What a two-helix minibinder needs to fit RsfS

A tryptophan sits near the middle of a site on the ribosomal silencing factor RsfS from Gammaproteobacteria. It belongs to a set of strands carrying both greasy and acidic side chains, next to a helical stretch with a phenylalanine and a tyrosine. A 79-residue minibinder starts out with two helices laid against this surface.

Target sequence: MMINEVKDKLMEALDEVKAINPVAFDVEGLVSYADWVVIASATSNPHLKAMVRKSEEAMLKAGIKPIGIEGNNGSSEWILIDFGDIVLHLFTEEKRDFYNLEKLFVRAD

Starting binder sequence: MSKEEELKEKLHELRKALIKAAALIARIIEIAELRDPSEEDEENFEELVRELIEVLEKAREIEEEIEELAEEVGEEEEQ

Folding the sequences together gives this model.
């Protein structure tokens, strides 16, 4: 399965779990560590945890194990899931605005 | 778990820490470049700096573990 198709499967999973404003950024050549960065928001900590589980299930069905998860400790409002060529950032809505990671991945010039 | 597998796991831990650090640095620079920062901007700047320091301290600890594991792998080759 090609990485773009895998990214699409992740986006479908986020939609199924009703993630808020999931966005995928093509970062090949922009950063050295991934081909895609995906960002989405949750309405609550329980929703954030559901999004983590749904994302992991979808990626495993596509044959991709997470390399690791940062911040999945119950009280975190920013979770990073490293799938290797795809990196997923999940936030509560307030923290998405606070960290403003999306600005890093918008191509300029 | 073999020493090589432990080293690989620690390298993955370091990778995650560095990804978070880069994001924090970019946000901090964005606030630092504001012409008329508000009191809220200054508070956010300080919070982000504290968080960056914590992430970098964790990264340094991981790097020390990587150095120890790499040295152990080299010692096995001397047998």
């Amino acid at each position: 399965m090609m990485i773009n198709e895998v990214k699409d499967k992740l986006m479908e999973a986020l939609d199924e779990v009703k993630a808020i404003n999931p966005v995928a950024f093509d970062v090949e050549g922009l950063v050295s560590y991934a081909d895609w960065v995906v960002i989405a928001s949750a309405t609550s900590n329980p929703h954030l945890k559901a999004m983590v589980r749904k994302s992991e299930e979808a990626m495993l069905k596509a044959g991709i194990k997470p390399i690791g998860i940062e911040g999945n400790n119950g009280s975190s409002e920013w979770i990073l899931i490293d799938f290797g060529d795809i990196v997923l950032h999940l936030f509560t809505e307030e923290k998405r605005d606070f960290y403003n990671l999306e600005k890093l991945f918008v191509r300029a010039d | 778990m073999s020493k090589e597998e432990e080293l690989k796991e620690k390298l993955h831990e370091l990778r995650k820490a560095l990804i978070k650090a880069a994001a924090l640095i970019a946000r901090i620079i964005e606030i630092a470049e504001l012409r008329d920062p508000s009191e809220e901007d200054e508070e956010n700047f300080e919070e982000l700096v504290r968080e960056l320091i914590e992430v970098l301290e964790k990264a340094r600890e991981i790097e020390e573990e990587i150095e120890e594991l790499a040295e152990e792998v080299g010692e096995e080759e001397e047998q």

Every structure and effect on binding here is a model's prediction, presumably a sensible guess, and none has been measured. Each step applies one or more swaps to the best design so far. Swapped residues always belong to the binder, and the partners they touch belong to the target.

Step 1. Ala26→Ser/Glu30→Asp alters the first helix, where Ala26 rests on the target's Leu104 and Glu30 forms a hydrogen bond with Asn100 and a salt bridge with Lys103. The variant is inferior by the score, and the model cannot place it reliably. Aspartate may be too short to reach those partners, or serine too polar beside a leucine.

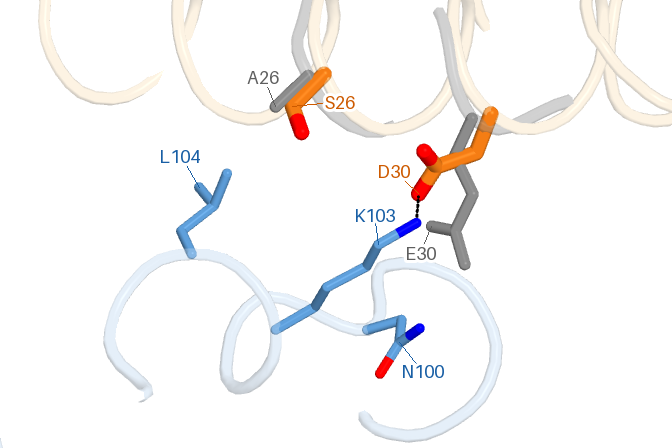
Glu30→Asp and Ala26→Ser near the target's Asn100, Lys103 and Leu104, with old side chains in gray, new ones in orange and target residues in blue. Dashes in these pictures mark polar contacts in a single prediction; the text follows the consensus of the predictions, so the two can differ.

Step 2. His12→Phe/Glu30→Arg/Glu51→Pro replaces the histidine against the target's Ile67, the glutamate paired with Lys103, and a second-helix glutamate hydrogen-bonded to Tyr99. The modelled interaction gets weaker, with no trustworthy pose. Arginine would bring a like charge toward Lys103, and proline tends to break helices, so either could be responsible.

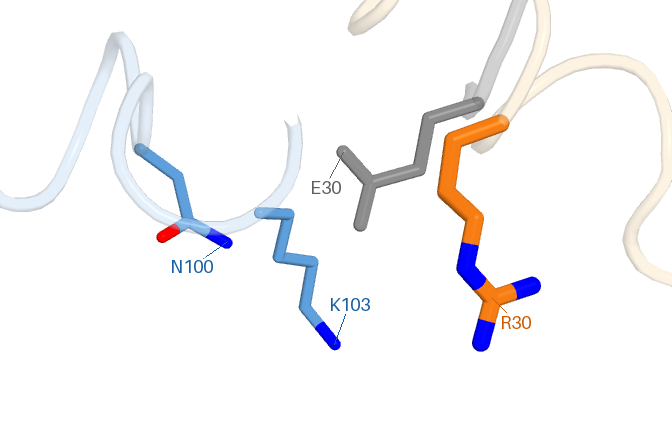
Glu30→Arg beside the target's Asn100 and Lys103.

Step 3. Ile19→Lys changes a single residue, which lies against the target's Tyr33 and Leu80. This is expected to be a weaker binder, and its position on the target becomes uncertain. The likely cost is putting a charge where a branched hydrocarbon covered a nonpolar patch.

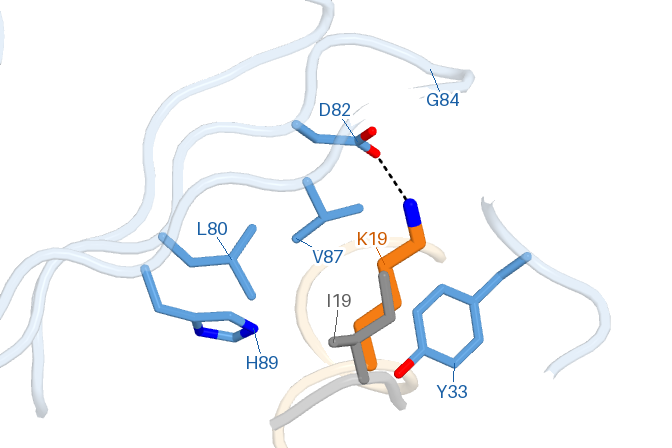
Ile19→Lys among the target's Tyr33, Leu80, Asp82 and Val87.

Step 4. Arg15→Asp/Ile19→Lys/Arg27→Glu combines that lysine with two charge reversals. Arg15 forms a salt bridge with the target's Asp82 and hydrogen bonds to the backbone of Tyr33 and Gly84, while Arg27 bonds to the backbone of Phe98 and touches Tyr99 and Asn100. The result is inferior by the score and has no dependable pose. Lys19 alone already does that, so the reversals cannot be judged separately.

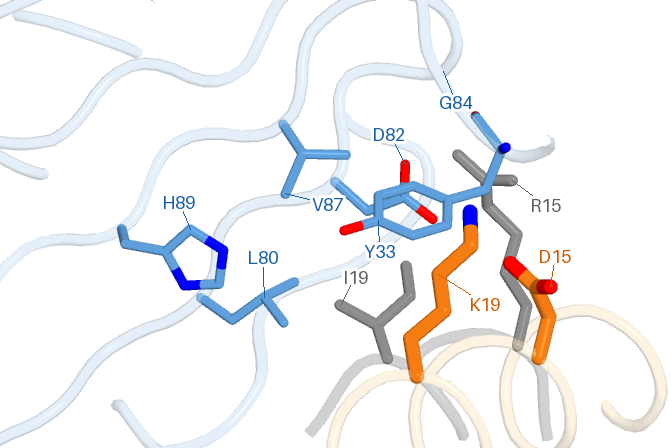
Arg15→Asp and Ile19→Lys, overlaid on the earlier design's pose, near the target's Tyr33, Leu80, Asp82 and Gly84.

Step 5. Ala23→Tyr/Arg27→Glu/Leu48→Pro reaches both helices. Ala23 sits against the target's Trp78 and Leu101, Arg27 bonds to the Phe98 backbone, and Leu48 leans on Phe98 and Tyr99. The modelled interaction gets much weaker, and no convincing arrangement emerges. A large ring in an alanine's space and a proline inside a helix are both plausible causes.

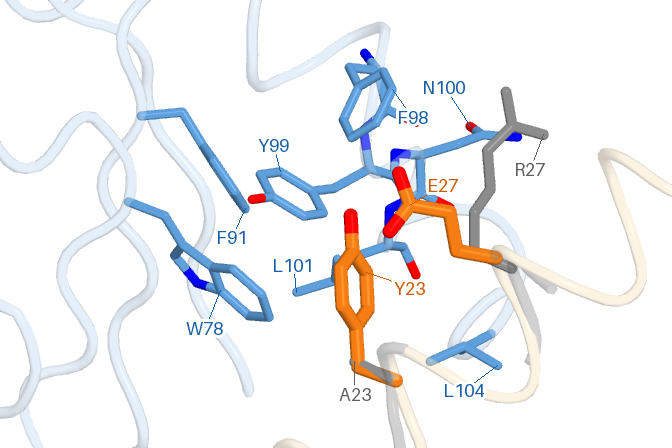
Ala23→Tyr and Arg27→Glu, superimposed on the earlier pose, with the target's Trp78, Phe98, Tyr99 and Leu101.

Step 6. Ala26→Gly/Glu51→Lys removes the methyl group touching the target's Leu104 and reverses the charge of the residue bonded to Tyr99. The pair is superior by the score and becomes the best design so far. Gly26 only grazes Leu104, while Lys51 finds a salt bridge with the target's Glu77. The binder's Lys20 gains a hydrogen bond to the Trp78 backbone, and its Arg27 switches from the backbone of Phe98 to that of Tyr99. The new charge pair is an appealing explanation, though neither swap is tried alone.

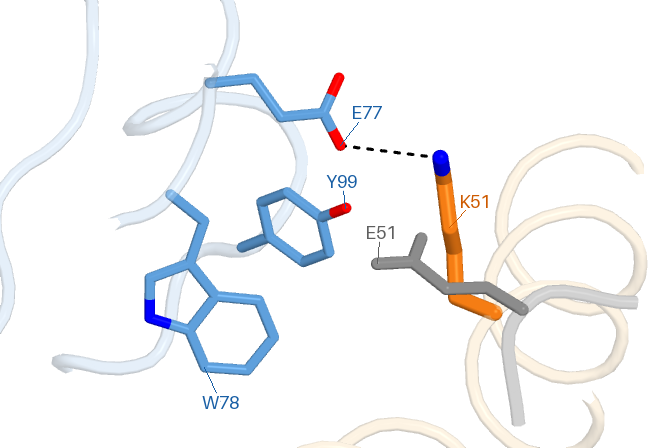
Glu51→Lys near the target's Glu77, Trp78 and Tyr99.

Step 7. Lys20→Glu/Leu24→Gly/Lys51→Val changes three neighbors of the central tryptophan. Lys20 lies across the target's Glu70, Trp78 and Leu80, Leu24 touches Trp78 and Tyr99, and Lys51 pairs with Glu77. The variant is expected to be a far weaker binder, and the model finds no firm placement. It probably suffers from facing Glu70 with another acid while giving up aromatic cover and a salt bridge.

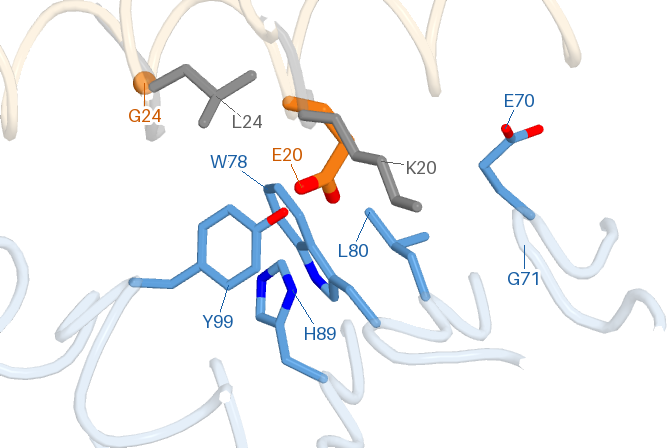
Lys20→Glu and Leu24→Gly, mapped onto the earlier pose, beside the target's Glu70, Trp78, Leu80 and Tyr99.

Step 8. Lys16→Thr shortens a side chain that stretches over the target's Gly68, Ile69, Glu70, Leu80 and Asp82. The modelled interaction gets much stronger, and the swap is kept. Thr16 stays against Gly68, Ile69 and Asp82 and adds a hydrogen bond to Asp82. The binder's Arg15 also gains contact with Ile67, and its Glu47 pairs with Lys95. Even beside two acids, a compact hydroxyl-bearing residue seems to suit this spot better than a long positive one, perhaps because the helix can settle closer to the strands.

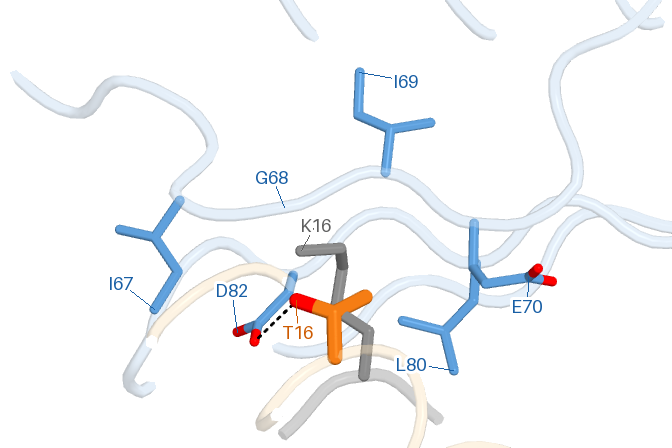
Lys16→Thr against the target's Gly68, Ile69, Glu70 and Asp82.

Step 9. Lys20→Phe/Glu30→Leu/Glu40→Lys replaces a lysine that now forms a salt bridge with the target's Glu70 and bonds to the Trp78 backbone. Glu30 only brushes Lys103 and Leu104, and Glu40 has no lasting partner. By the score, this combination is inferior. Phe20 covers Glu70, Trp78 and Leu80 without the polar bonds, Leu30 meets Lys103, and Lys40 meets Phe98. The binder's Ile19 loses Leu80 and its Leu24 loses Tyr99, so the added packing may not repay what is lost in this setting.

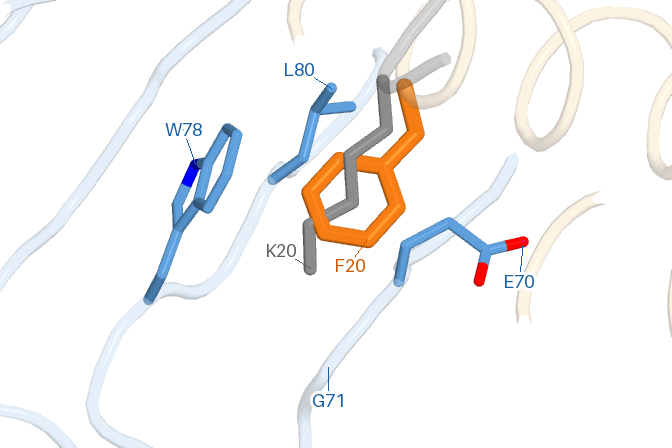
Lys20→Phe over the target's Glu70, Trp78 and Leu80.

Step 10. Arg15→Ile/Ala23→Leu/Leu48→Asn exchanges the arginine bonded to the target's Tyr33, Asp82 and Gly84, the alanine on Leu101, and the leucine on Phe98 and Tyr99. The design is far inferior by the score and cannot be docked with confidence. Isoleucine has no way to make the arginine's side-chain bonds, though crowding at 23 or polarity at 48 could matter too.

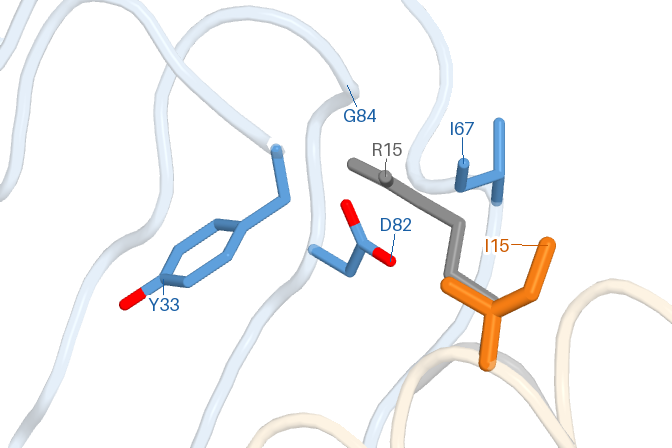
Arg15→Ile, placed in the earlier design's pose, near the target's Tyr33, Ile67, Asp82 and Gly84.

Step 11. Ala23→Thr/Arg27→Leu enlarges the residue on the target's Leu101 and removes an arginine that bonds to the backbone of Tyr99 and Asn100 but sits near the like-charged Lys103. The modelled interaction is essentially unchanged, and neither swap is carried forward. Thr23 touches Trp78 and Leu101, and Leu27 settles on Tyr99, Leu101 and Leu104. Nonpolar packing and relief from repulsion may roughly offset the missing hydrogen bonds.

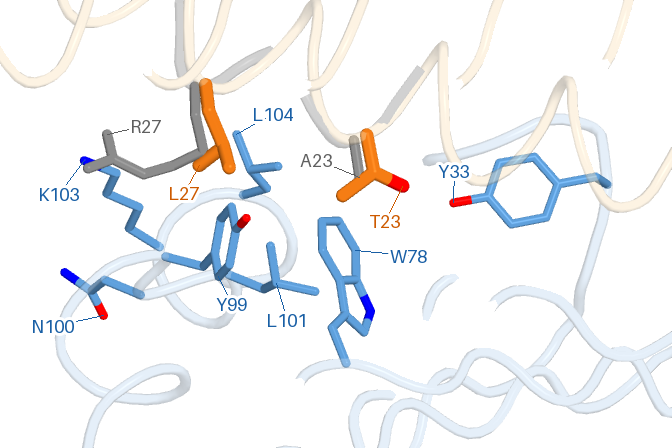
Arg27→Leu and Ala23→Thr with the target's Trp78, Tyr99, Leu101, Lys103 and Leu104.

Step 12. Thr16→His/Ala23→Val/Leu48→Val changes the threonine bonded to the target's Asp82, the alanine on Leu101, and the leucine on Phe98 and Tyr99. The expectation is a much weaker binder. His16 still bonds to Asp82 and Val23 reaches Trp78, Leu101 and Leu104, but Val48 lets go of Tyr99. The binder's Arg15 also loses its hydrogen bonds to the Tyr33 and Gly84 backbone, suggesting that extra bulk at 16 or 23 displaces the first helix.

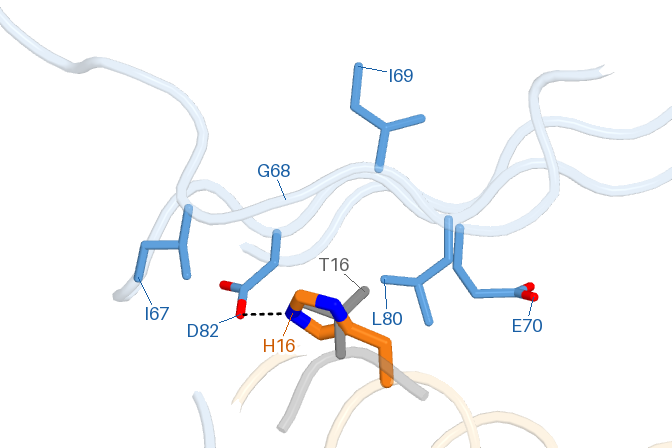
Thr16→His beside the target's Gly68, Glu70, Leu80 and Asp82.

Step 13. Lys20→Phe/Arg27→Leu/Asn44→Ala makes three positions nonpolar. Lys20 bonds to the target's Glu70 and Trp78, Arg27 to the backbone of Tyr99 and Asn100, and Asn44 rests on Phe98. The modelled interaction gets stronger, giving a new best design so far. Phe20 lies on Glu70, Trp78 and Leu80, while Leu27 spans Trp78, Tyr99, Leu101 and Leu104. Ala44 stays on Phe98, which the binder's Glu40 and Glu43 now also touch, and its Glu47 gains a hydrogen bond to Tyr99. Phe20 and Leu27 each appeared earlier without a gain, so they may work together around the tryptophan, or the alanine may make the difference.

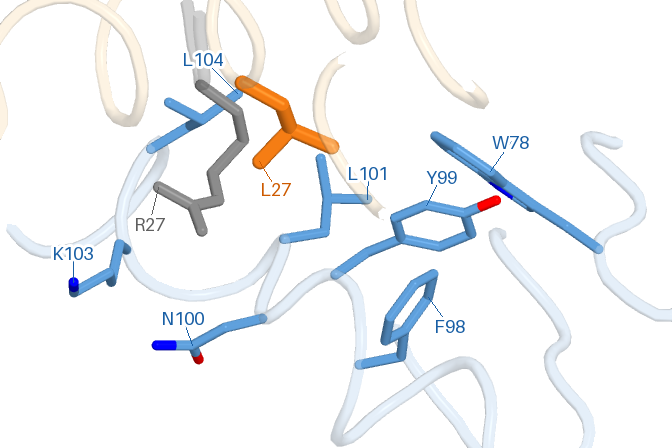
Arg27→Leu among the target's Trp78, Tyr99, Leu101 and Leu104.

Step 14. Glu30→Leu/Asp36→Thr/Glu40→Lys removes three acids. Glu30 touches the target's Leu104, Asp36 sits in the binder's loop without a regular partner, and Glu40 touches Phe98. The variant is about level by the score and is set aside. Leu30 keeps the Leu104 contact, Thr36 finds no steady one, and Lys40 hardly reaches Phe98. These outlying positions appear tolerant.

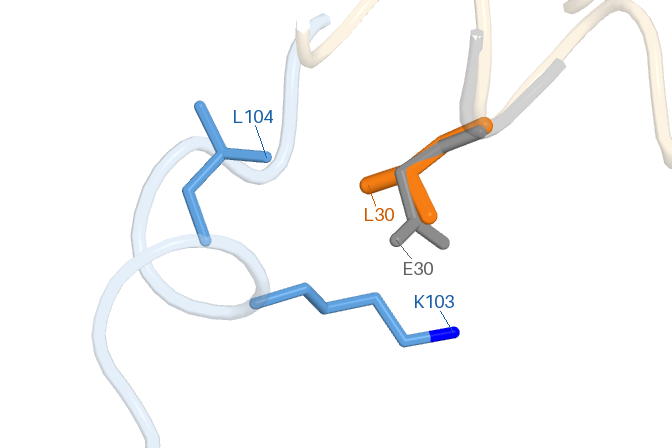
Glu30→Leu next to the target's Lys103 and Leu104.

Step 15. Arg15→Ala/Ile19→Trp shrinks the residue bonded to the target's Tyr33, Asp82 and Gly84 and enlarges the one that now lies on Tyr33 and Val87. The modelled interaction weakens sharply, leaving no reliable pose. Alanine gives up the polar network and tryptophan is probably too large for the isoleucine's space, but their shares cannot be separated.

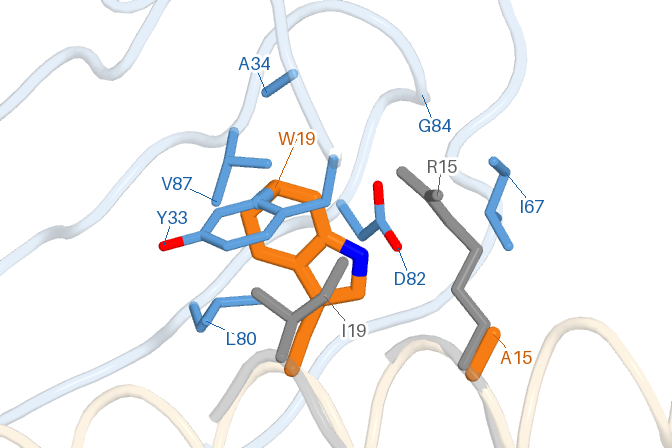
Ile19→Trp and Arg15→Ala near the target's Tyr33, Asp82, Gly84 and Val87.

Step 16. Glu40→Lys, on its own, reverses a charge that rests against the target's Phe98. Predicted binding stays about the same, and so does the best design so far. The lysine only skims the ring, which suggests that this contact contributes little.

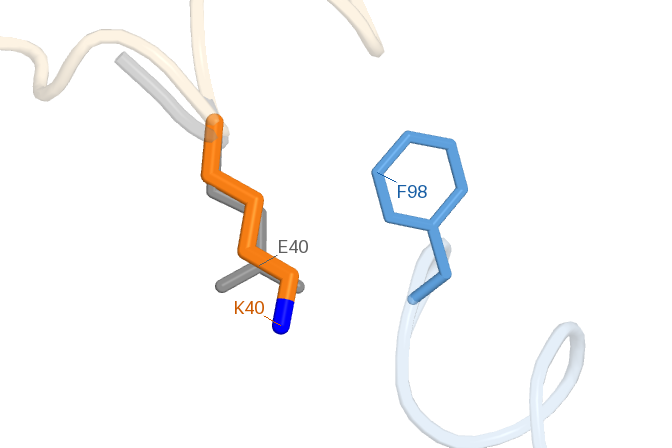
Glu40→Lys beside the target's Phe98.

Step 17. His12→Gly/Glu40→Lys/Glu42→Lys replaces the histidine on the target's Ile67, the glutamate on Phe98, and a glutamate with no consistent partner. This is expected to be a stronger binder, and all three swaps are kept. The new residues make little or no contact, but the binder's Arg15 regains Ile67 and its Thr16 adds a hydrogen bond to the Gly68 backbone. Since Lys40 alone makes no real difference, the gain may come from room freed at 12 or from the further shift in charge at 42.

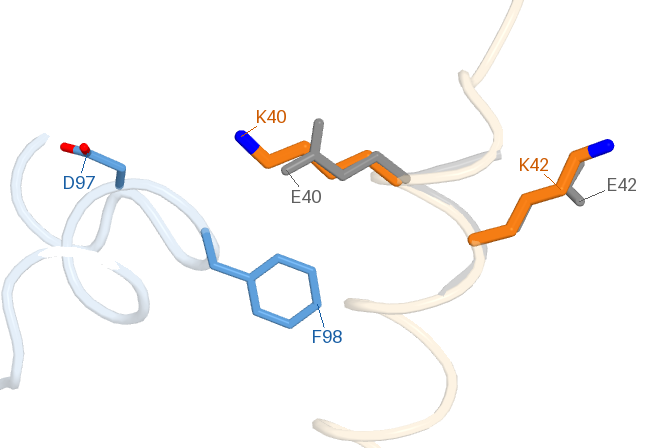
Glu40→Lys and Glu42→Lys with the target's Asp97 and Phe98.

Step 18. Ile19→Val/Ala23→Val/Glu47→Tyr trims the isoleucine on the target's Tyr33 and Val87 and enlarges an alanine that just brushes Leu101 and Leu104. It also replaces a glutamate that pairs with Lys95, touches Phe98 and bonds to Tyr99. The trio proves inferior by the score. Val19 no longer reaches Val87, Val23 meets Trp78 and His89, and Tyr47 merely rests on Tyr99. The new packing apparently does not make up for a looser fit at 19 and lost polar bonds at 47.

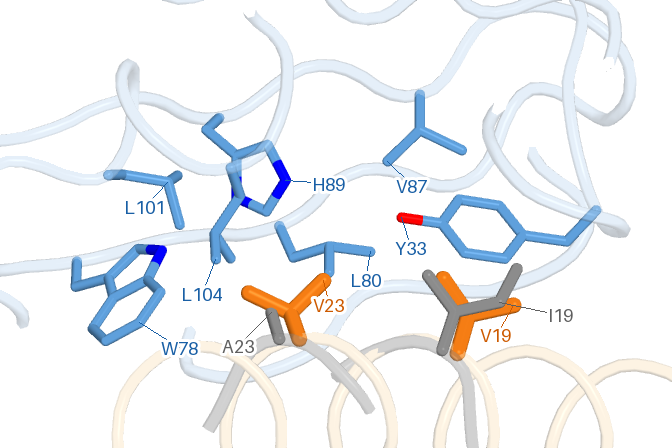
Ile19→Val and Ala23→Val among the target's Tyr33, Trp78, Val87 and His89.

Step 19. Ile19→Tyr puts an aromatic ring at the position touching the target's Tyr33 and Val87. The variant is expected to be a far weaker binder. Tyr19 keeps Tyr33 but trades Val87 for Asp82, and the binder's Arg15 loses its hydrogen bond to the Tyr33 backbone. The ring seems to fit the nonpolar patch poorly and intrude on the arginine's network.

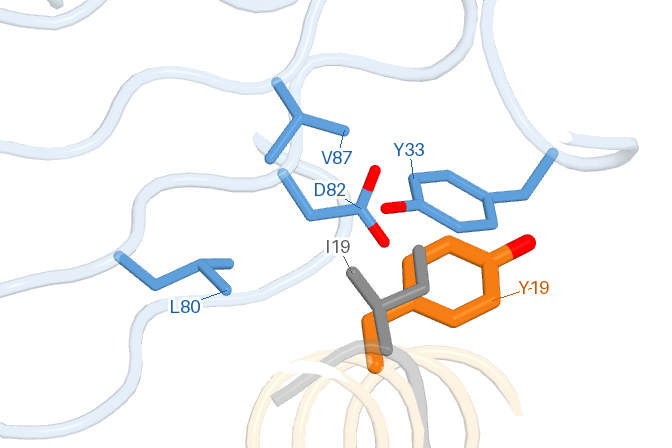
Ile19→Tyr near the target's Tyr33, Leu80, Asp82 and Val87.

The best design overall comes from step 17 and carries His12→Gly/Lys16→Thr/Lys20→Phe/Ala26→Gly/Arg27→Leu/Glu40→Lys/Glu42→Lys/Asn44→Ala/Glu51→Lys. It is far superior to the start by the score, and its interface is predicted with confidence.

Final binder sequence: MSKEEELKEKLGELRTALIFAAALIGLIIEIAELRDPSEKDKEAFEELVRKLIEVLEKAREIEEEIEELAEEVGEEEEQ

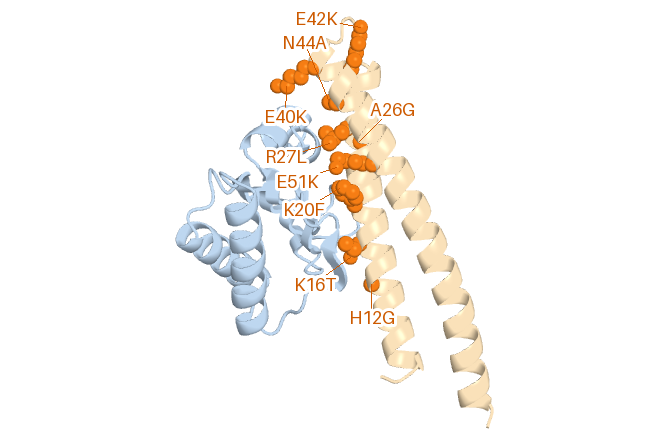
The whole final complex, with the target in pale blue, the binder in pale orange and side chains that differ from the start as orange spheres.

The predictions favor a binder with a polar anchor beside a close-fitting nonpolar center. The anchor is Arg15, bonded to the target's Asp82 and the backbone of Tyr33 and Gly84, together with a small Thr16 bonded to Asp82 and Gly68. Position 19 favors isoleucine against Tyr33 and Val87. In the center, the binder's Phe20, Leu24 and Leu27 surround the target's Trp78, with Leu27 extending to Tyr99, Leu101 and Leu104. On the second helix, Ala44 and Leu48 cover the target's Phe98 and Tyr99, Glu47 bonds to Lys95 and Tyr99, and Lys58 pairs with Glu70. Binder positions 36 and 40 look forgiving.

The clearest things to avoid are lysine or tyrosine at binder position 19 and lysine at 16, each judged by a single swap. On the less certain evidence of combined swaps, the predictions also favor keeping Arg15 and Leu48, keeping position 23 small, placing no acid at 20 opposite the target's Glu70, and leaving proline out of the helices.